Nanobody mutations against a Rhodobacterales DUF2147 domain-containing protein

Target sequence: MKPRAHSWAYAAFLICGVLYGGSAEAQAQSLAEALAGDWVGTGTLANGYEAVPQTGRCRVEIAQGEDKAVLDITGTCAIPSGRSRFALRAVLDGDNRVRAAARANGVEGTTQYAGTVTRTGLDIVSRAPIILDDAQFQSRFVIKLPAKNAFRMLHWLQPADAASARQTLAMDFQRKQGMP

Starting nanobody, numbered sequentially along the chain: QVQLVESGGGSVQAGGSLRLSCAASGRTISAYEMAWFRQAPGKERENVAVISSSGGRTYYAESVKGRFTISRDNAKNTVYLQMNSLKPEDTAVYYCAAVLGSQGGPVRPSEVDYWGQGTQVTVSS

Backbone model:
Amino acid sequence: MKPRAHSWAYAAFLICGVLYGGSAEAQAQSLAEALAGDWVGTGTLANGYEAVPQTGRCRVEIAQGEDKAVLDITGTCAIPSGRSRFALRAVLDGDNRVRAAARANGVEGTTQYAGTVTRTGLDIVSRAPIILDDAQFQSRFVIKLPAKNAFRMLHWLQPADAASARQTLAMDFQRKQGMP
Amino acid sequence: QVQLVESGGGSVQAGGSLRLSCAASGRTISAYEMAWFRQAPGKERENVAVISSSGGRTYYAESVKGRFTISRDNAKNTVYLQMNSLKPEDTAVYYCAAVLGSQGGPVRPSEVDYWGQGTQVTVSS
């Protein structure tokens, strides 16, 4: 006696529907939707591993792609010693995974990232060393979304020859006023 | 999870043409730069063409410039490689690749996020 393939197909469909509503993929897409918009942030930024963190301000635009699991993040930050720009594209994959690619002032080329994503944030690490100021580092980005209208962005650099990472960005963002 | 499946490979006489297709599934390719690589027996995998996510910018290896054309149709989730004026040295397995982010030029294999299975192209003299 064999189970009918049609029975399994129906069960899989119902399970997919339920899992999609509460699944890792649905949680990742919920994060992307919550982050979309225009943001203004304040906090600290260091323009390099050796730089002293300074108080600064960032403007960040986050857009979803045609694929709702895709985020495009562009930002400009200013501190007394200068300005920086960055752009990051993230794909929020299934099973709580994320892949991303970024470009930033002073970093040679495009940096590939991988890591994890949940309903309330993402945590990604560079897949290969980045080159900044003629030195190699591991880069880590974290986004935490504790509330609908606020999120925190963090970044660290860790040199290949050092035991510890240094936090180079810690910014608290609020939605830009006047947006629906 | 992007799956890439190439088709359109085969045998052709020198001077002939082939059009390769790369069908993507699992996720739209609209977010990715798409690339074609090739690997001849005993040689390293070589990037031959790249197209930006919007289709507005392309890159070609010098060995194929003017003979090969990369294109994409995001609505069909498909990438193409039109290969004209084929030479015996174009004989290789051709791979479709998806790369997140803009490279602004050639793509290294280590930067690729998803690979296709490959399709054989053989050009006889």
């Amino acid at each position: 006696m064999k189970p009918r393939a049609h029975s399994w197909a129906y069960a899989a469909f119902l399970i997919c529907g339920v899992l999609y509503g509460g699944s890792a993929e649905a949680q990742a897409q919920s994060l992307a939707e919550a982050l979309a918009g225009d943001w203004v942030g304040t906090g600290t930024l260091a323009n390099g591993y050796e730089a002293v963190p300074q108080t600064g301000r960032c403007r960040v635009e986050i857009a979803q792609g045609e694929d709702k699991a895709v985020l495009d993040i562009t930002g400009t930050c200013a501190i007394p010693s200068g300005r920086s720009r960055f752009a990051l594209r993230a794909v929020l994959d299934g099973d709580n995974r994320v892949r991303a690619a970024a470009r930033a002032n002073g970093v040679e080329g495009t940096t590939q990232y991988a890591g994890t994503v949940t309903r309330t944030g993402l945590d990604i690490v560079s897949r290969a060393p980045i080159i900044l100021d003629d030195a190699q580092f591991q880069s880590r980005f974290v986004i935490k979304l504790p509330a609908k209208n606020a999120f925190r962005m963090l970044h660290w650099l860790q040199p290949a020859d050092a035991a510890s990472a240094r936090q180079t960005l810690a910014m608290d963002f609020q939605r830009k006023q006047g947006m629906p | 999870q992007v799956q890439l499946v190439e088709s359109g490979g085969g045998s052709v006489q020198a001077g002939g043409s082939l059009r390769l297709s790369c069908a993507a599934s699992g996720r739209t390719i609209s977010a990715y730069e798409m690339a074609w690589f090739r690997q001849a027996p005993g040689k390293e995998r070589e990037n031959v063409a790249v197209i930006s996510s919007s289709g507005g910018r392309t890159y070609y290896a010098e060995s194929v410039k003017g003979r090969f054309t990369i294109s994409r149709d995001n609505a069909k989730n498909t990438v193409y490689l039109q290969m004209n004026s084929l030479k015996p040295e174009d004989t290789a397995v051709y791979y479709c690749a998806a790369v997140l982010g803009s490279q602004g030029g050639p793509v290294r294999p280590s930067e690729v996020d998803y690979w296709g299975q490959g399709t054989q192209v053989t050009v006889s003299s």

All structures and binding effects here are predicted rather than measured, and may be mistaken.

1. What does Asp113Tyr do in the binder's CDR3 loop? The calculation favors it. Asp113 forms salt bridges with target Arg99 and Arg127. Tyrosine gives these up, lies against both arginines and target Gln112, and hydrogen-bonds to the backbone of target Ala100 and Tyr113. Among smaller shifts, binder Tyr32 gains a hydrogen bond to target Asp93. A ring that can also hydrogen-bond seems to suit this patch better than a negative charge. This variant becomes the best design so far.

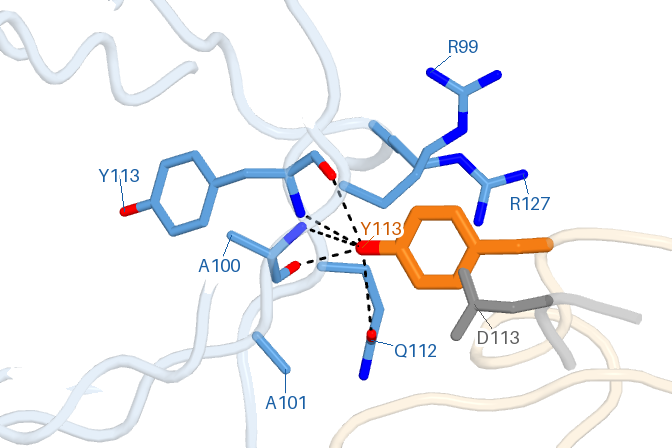
Asp113Tyr, with the old side chain gray, the new one orange, and target residues including Arg99, Gln112 and Arg127 blue. Dashes in these pictures mark polar contacts in a single prediction; the text follows the consensus of the predictions, so the two can differ.

2. How does Tyr32Phe in CDR1 fare? It comes out behind in the prediction and is dropped. Phenylalanine still rests on target Val91 but lacks the hydroxyl that bonds to target Asp93, so that bond probably helps in this pose.

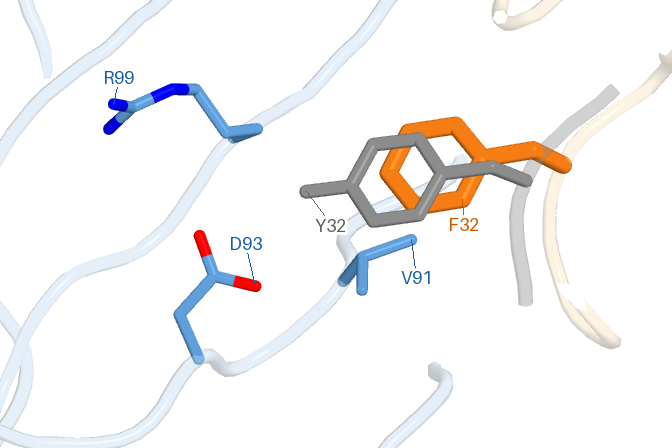
Tyr32Phe beside target Val91, Asp93 and Arg99.

3. What follows from Gln103Glu in CDR3? The prediction is essentially unchanged, and Gln103 stays. Glutamine packs against target Arg103, whereas glutamate forms a salt bridge with it. The attraction may only repay the lost packing and the cost of drawing a charge out of water.

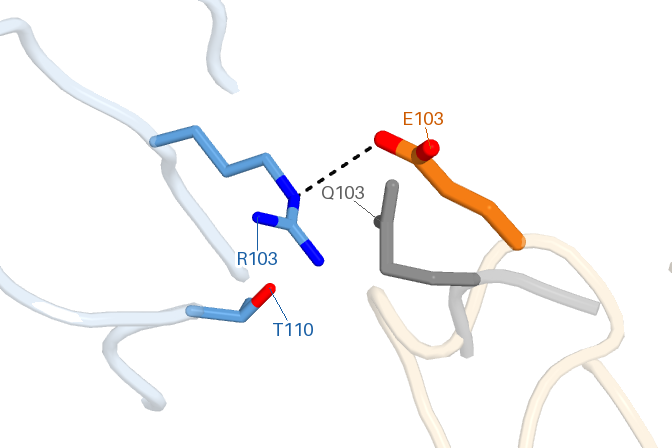
Gln103Glu beside target Arg103 and Thr110.

4. What happens with Arg108Pro + Tyr113Arg, both in CDR3? The pair is strongly disfavored by the calculation and is discarded. No reliable bound structure emerges. Binder Arg108 only grazes target Thr110, while binder Tyr113 sits against target Arg99, Gln112 and Arg127. A new arginine there could be repelled, and proline could distort the loop, but the two effects cannot be separated.

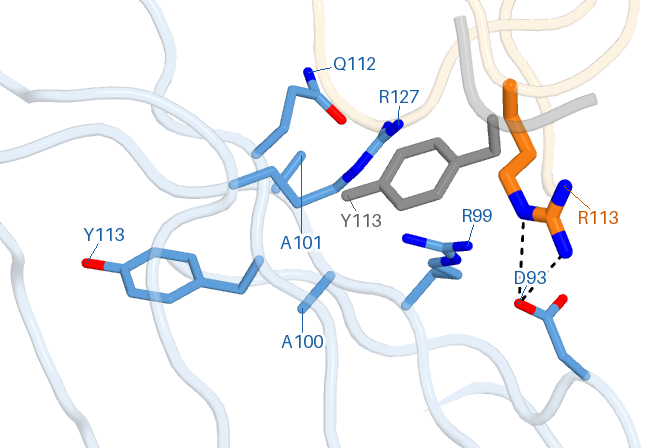
Tyr113Arg among target Asp93, Arg99, Gln112 and Arg127.

5. How does Arg27His + Tyr32His + Leu100Glu + Gln103Val, spanning CDR1 and CDR3, compare? It falls far behind in the prediction and is not kept. Its placement is too uncertain to assign new contacts. The replaced side chains supply salt bridges to target Asp67 and Asp93 and packing against target Val91, Arg99, Ala100 and Arg103. Putting a charge on the largely nonpolar surface under binder Leu100 is one plausible cost among several.

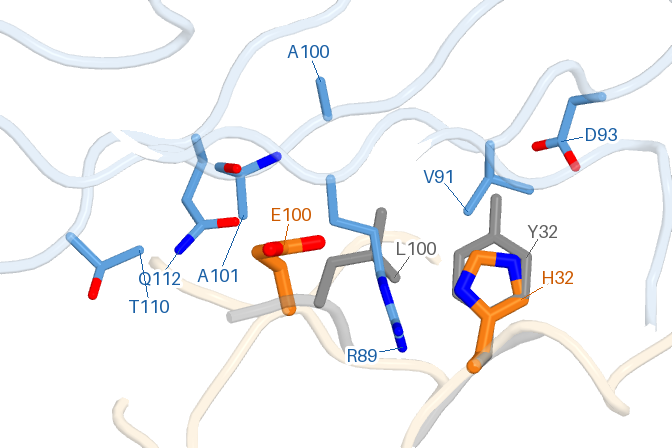
Leu100Glu and Tyr32His, laid onto the earlier design's pose, near target Val91, Asp93 and Ala100.

6. What is the effect of Tyr113Asn in the binder? The calculation disfavors it, so tyrosine stays. Asparagine hydrogen-bonds to target Arg127 but loses the ring's packing and the bonds to the target backbone. The link from binder Tyr32 to target Asp93 also disappears. A small polar side chain apparently cannot span this site.

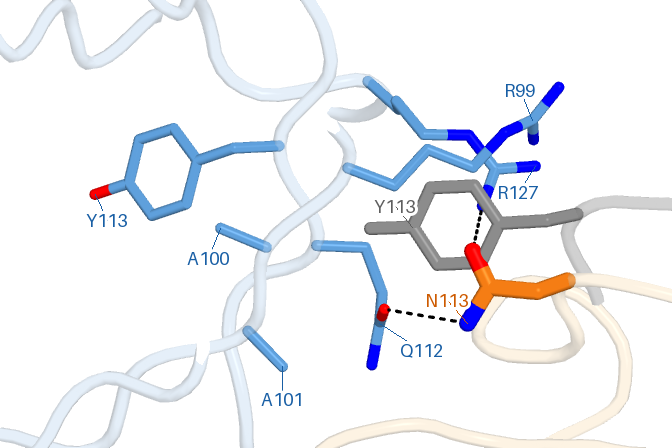
Tyr113Asn with target Arg99, Ala100, Gln112 and Arg127.

7. Where does Tyr114Ile, at the end of CDR3, leave the design? It comes out far behind in the prediction, with no dependable pose, and is set aside. Binder Tyr114 hydrogen-bonds to target Asp93 and Arg99, which an isoleucine side chain cannot do. This lone mutation points to a need for tyrosine's hydroxyl, its long flat shape, or both.

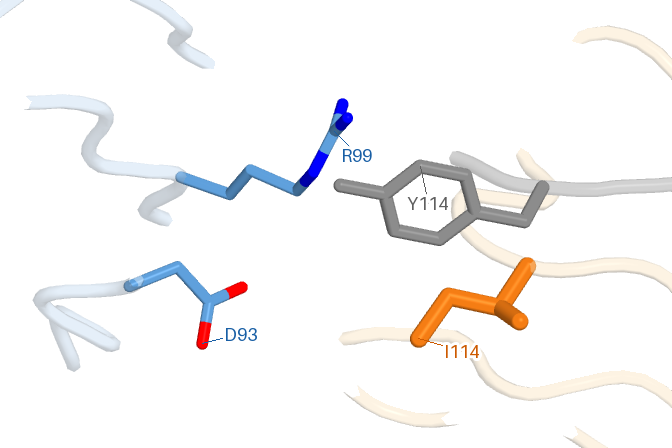
Tyr114Ile beside target Asp93 and Arg99.

8. What about Tyr32Leu + Glu111Asp, in CDR1 and CDR3? The calculation strongly disfavors this variant and cannot place it with confidence, so neither mutation is kept. Leucine removes the ring that meets target Val91 and the hydroxyl that reaches target Asp93. Aspartate keeps the charge but shortens a side chain that leans on target Gln112. Either loss could matter.

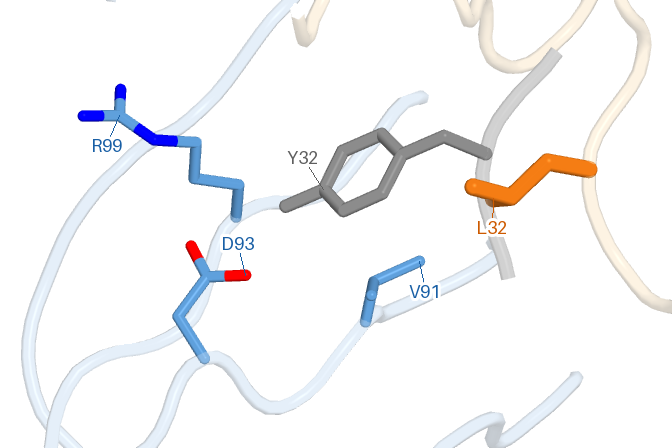
Tyr32Leu near target Val91, Asp93 and Arg99.

9. How does the design respond to Val99Asn + Gly101Phe + Gln103Phe + Tyr113Asp in CDR3? It lands far behind in the prediction, without a trustworthy complex, and the set is dropped. Beforehand, binder Val99 has no stable contact, Gly101 skims target Ala101 and Thr110, and Gln103 lies against target Arg103. Undoing the favored tyrosine at binder position 113 probably hurts, but the starting design docks with aspartate there, so the other mutations likely contribute.

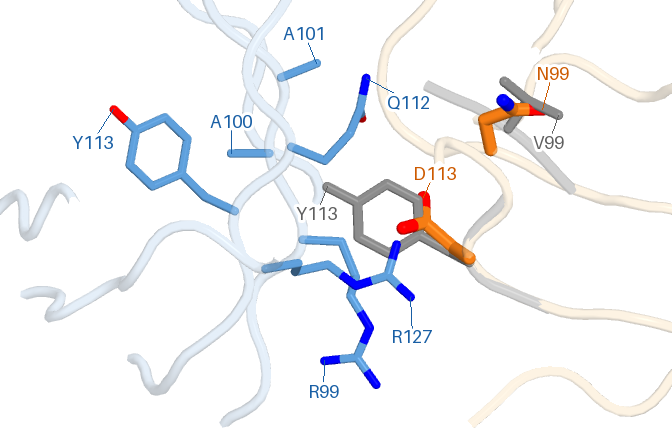
Tyr113Asp and Val99Asn, overlaid on the earlier design's pose, with target Arg99, Gln112 and Arg127.

10. What comes of Tyr32Arg + Leu100Met + Arg108Gln + Tyr113Gln? The combination is heavily disfavored by the calculation and is not retained. It replaces binder Tyr32 and Leu100, which both touch target Val91, and the ring lying against target Arg99 and Arg127. Binder Arg108 has little contact to lose. Disturbing several packed side chains may explain the result, though there is no reliable pose to check this against.

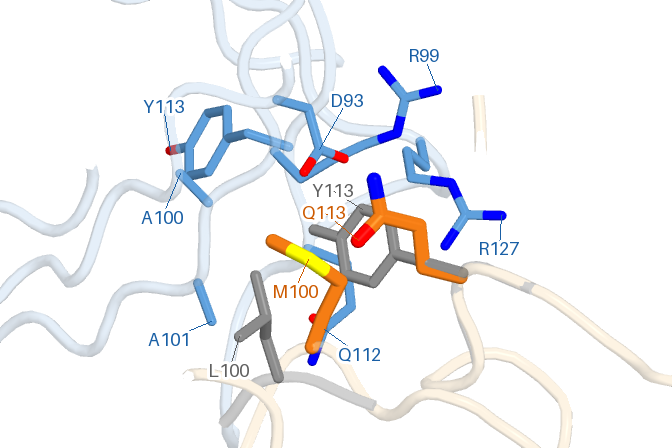
Tyr113Gln and Leu100Met, placed on the earlier design's pose, near target Arg99, Ala100 and Arg127.

11. How does Arg27Val + Gly101Leu + Gly105Thr + Arg108Lys, across CDR1 and CDR3, fare? It comes out ahead in the prediction and becomes the best design so far. Where glycine hardly reaches the target, Leu101 covers target Ala101, Ala102 and Arg103, and its backbone hydrogen-bonds to target Thr110. Binder Lys108 forms a salt bridge with target Glu108, while Val27 and Thr105 make no lasting contact. The pose shifts, adding hydrogen bonds from binder Ser102 and Gln103 to target Arg103 and Gly109, respectively. Gone are binder Arg27's salt bridges, Tyr32's contacts with target Val91 and Asp93, and Leu100's backbone bond to target Gln112. The new CDR3 contacts seem to outweigh these losses, though no single mutation can take the credit.

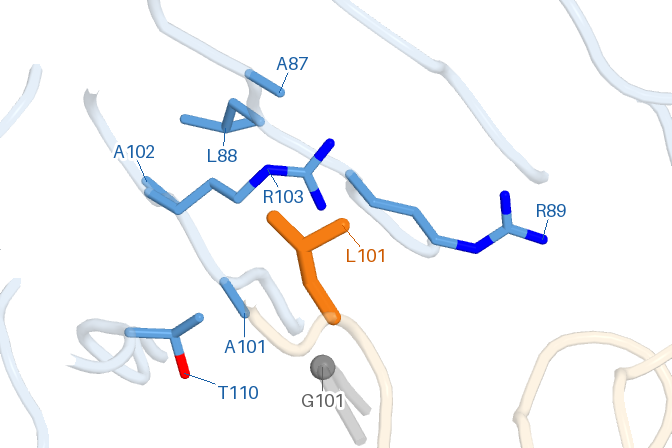
Gly101Leu with target Ala101, Ala102, Arg103 and Thr110.

12. What does Ser102Arg + Gln103Ala do in CDR3? The calculation favors the pair, making this the best design so far. Binder Arg102 keeps serine's backbone hydrogen bond to target Arg103. Binder Ala103 still touches target Gly109 but loses glutamine's packing on target Arg103 and its bonds to the backbone of target Val107 and Gly109. Nearby, binder Leu101 trades packing on target Arg103 for Thr110, and binder Glu111 gains a bond to that threonine's backbone. The loop may settle more comfortably, but the contacts do not clearly explain the gain.

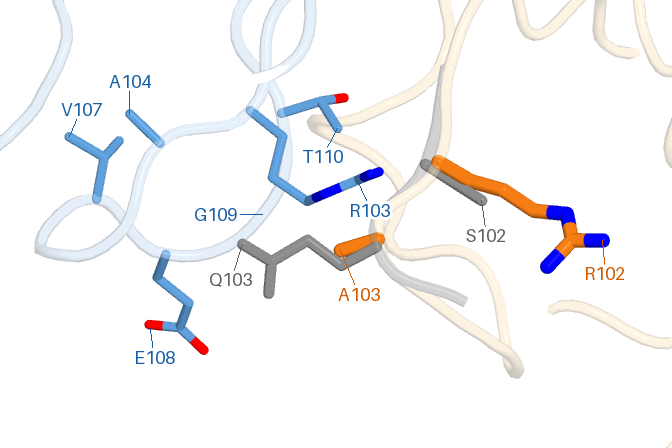
Gln103Ala and Ser102Arg beside target Arg103, Val107, Gly109 and Thr110.

13. What is the result of Leu100Asp + Leu101Trp + Ser110His + Tyr113Gln in CDR3? The variant trails far behind in the prediction, yields no convincing pose and is discarded. The two leucines cover a surface that includes target Ala87, Val91 and Ala100 to Ala102, where aspartate may be too polar and tryptophan too bulky. Glutamine also removes the ring at binder position 113, while binder Ser110 has only glancing contact to lose. The individual costs remain unknown.

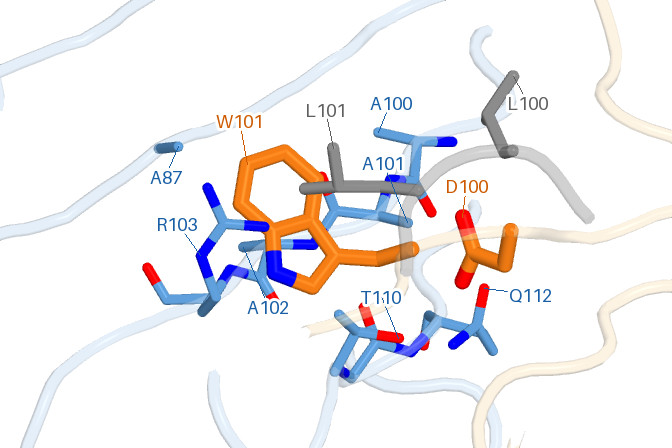
Leu101Trp and Leu100Asp, superposed on the earlier design's pose, near target Ala87, Ala101 and Thr110.

14. How does Tyr113Trp in the binder compare? It is disfavored by the calculation, and tyrosine remains. Tryptophan preserves the packing against target Arg99, Gln112, Tyr113 and Arg127, but the hydrogen bonds to target Arg127 and the backbone of target Tyr113 vanish. A new bond from binder Tyr32 to target Arg99 does not make up the difference. Aromatic packing alone appears to be only part of tyrosine's contribution.

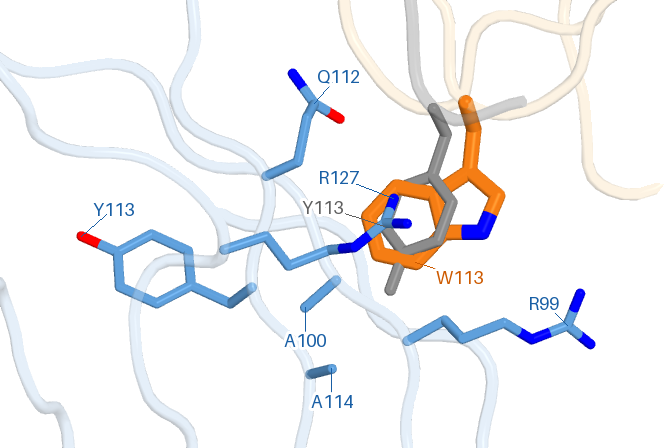
Tyr113Trp among target Arg99, Gln112, Tyr113 and Arg127.

15. What happens with Tyr32His + Leu100Ile, in CDR1 and CDR3? The pair comes out behind in the prediction and is not adopted. Binder Tyr32 now only brushes target Arg99, whereas histidine packs against target Val91. Isoleucine keeps leucine's partners and adds target Arg99. Binder Ser30 gains a hydrogen bond to target Asp67, and binder Ala31 meets target Val91 but loses its backbone bond to target Arg89. That loss or isoleucine's branching may be responsible, but the contacts give no clear answer.

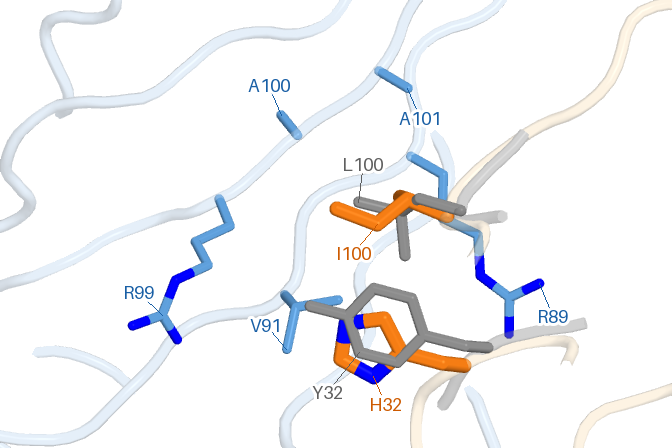
Leu100Ile and Tyr32His near target Arg89, Val91 and Arg99.

The best design overall is variant 12, which comes out far ahead of the start in the prediction and has a confidently modelled interface. It carries Arg27Val + Gly101Leu + Ser102Arg + Gln103Ala + Gly105Thr + Arg108Lys + Asp113Tyr.

Final sequence: QVQLVESGGGSVQAGGSLRLSCAASGVTISAYEMAWFRQAPGKERENVAVISSSGGRTYYAESVKGRFTISRDNAKNTVYLQMNSLKPEDTAVYYCAAVLLRAGTPVKPSEVYYWGQGTQVTVSS

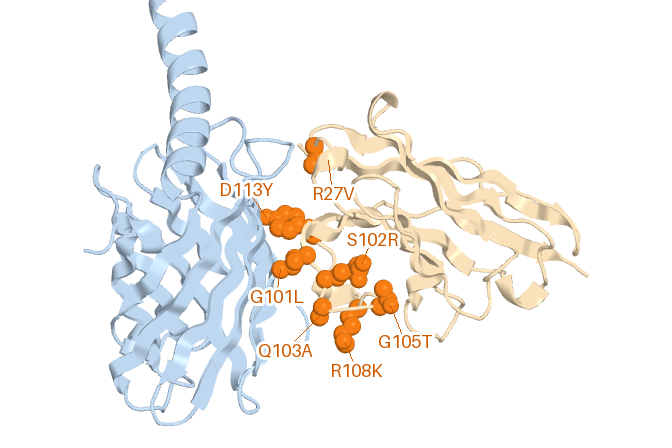
The final complex, with the target pale blue, the binder pale orange and side chains that differ from the start as orange spheres.

Against this target, the predictions favor an interface carried mainly by CDR3. The clearest preferences are for tyrosine at binder positions 113 and 114, combining ring packing with hydrogen bonds around target Arg99, Gln112 and Arg127. Leucines at binder positions 100 and 101 appear to suit the alanine-rich strands near target Val91, though that evidence comes from combined mutations. Support comes from the backbones of binder Ala31 and Arg102, which bond to target Arg89 and Arg103, and from the binder's small Ala103 and longer Glu111 at the target's Gly109–Thr110 loop.

The predictions argue against aspartate, asparagine or tryptophan at binder position 113 and against isoleucine at 114. They also support keeping binder Tyr32 and, less directly, avoiding a charge at position 100. Although the site is rich in arginines, acidic partners at binder positions 103 and 113 bring no predicted advantage, and the calculation seems to prefer close packing backed by well-placed hydrogen bonds.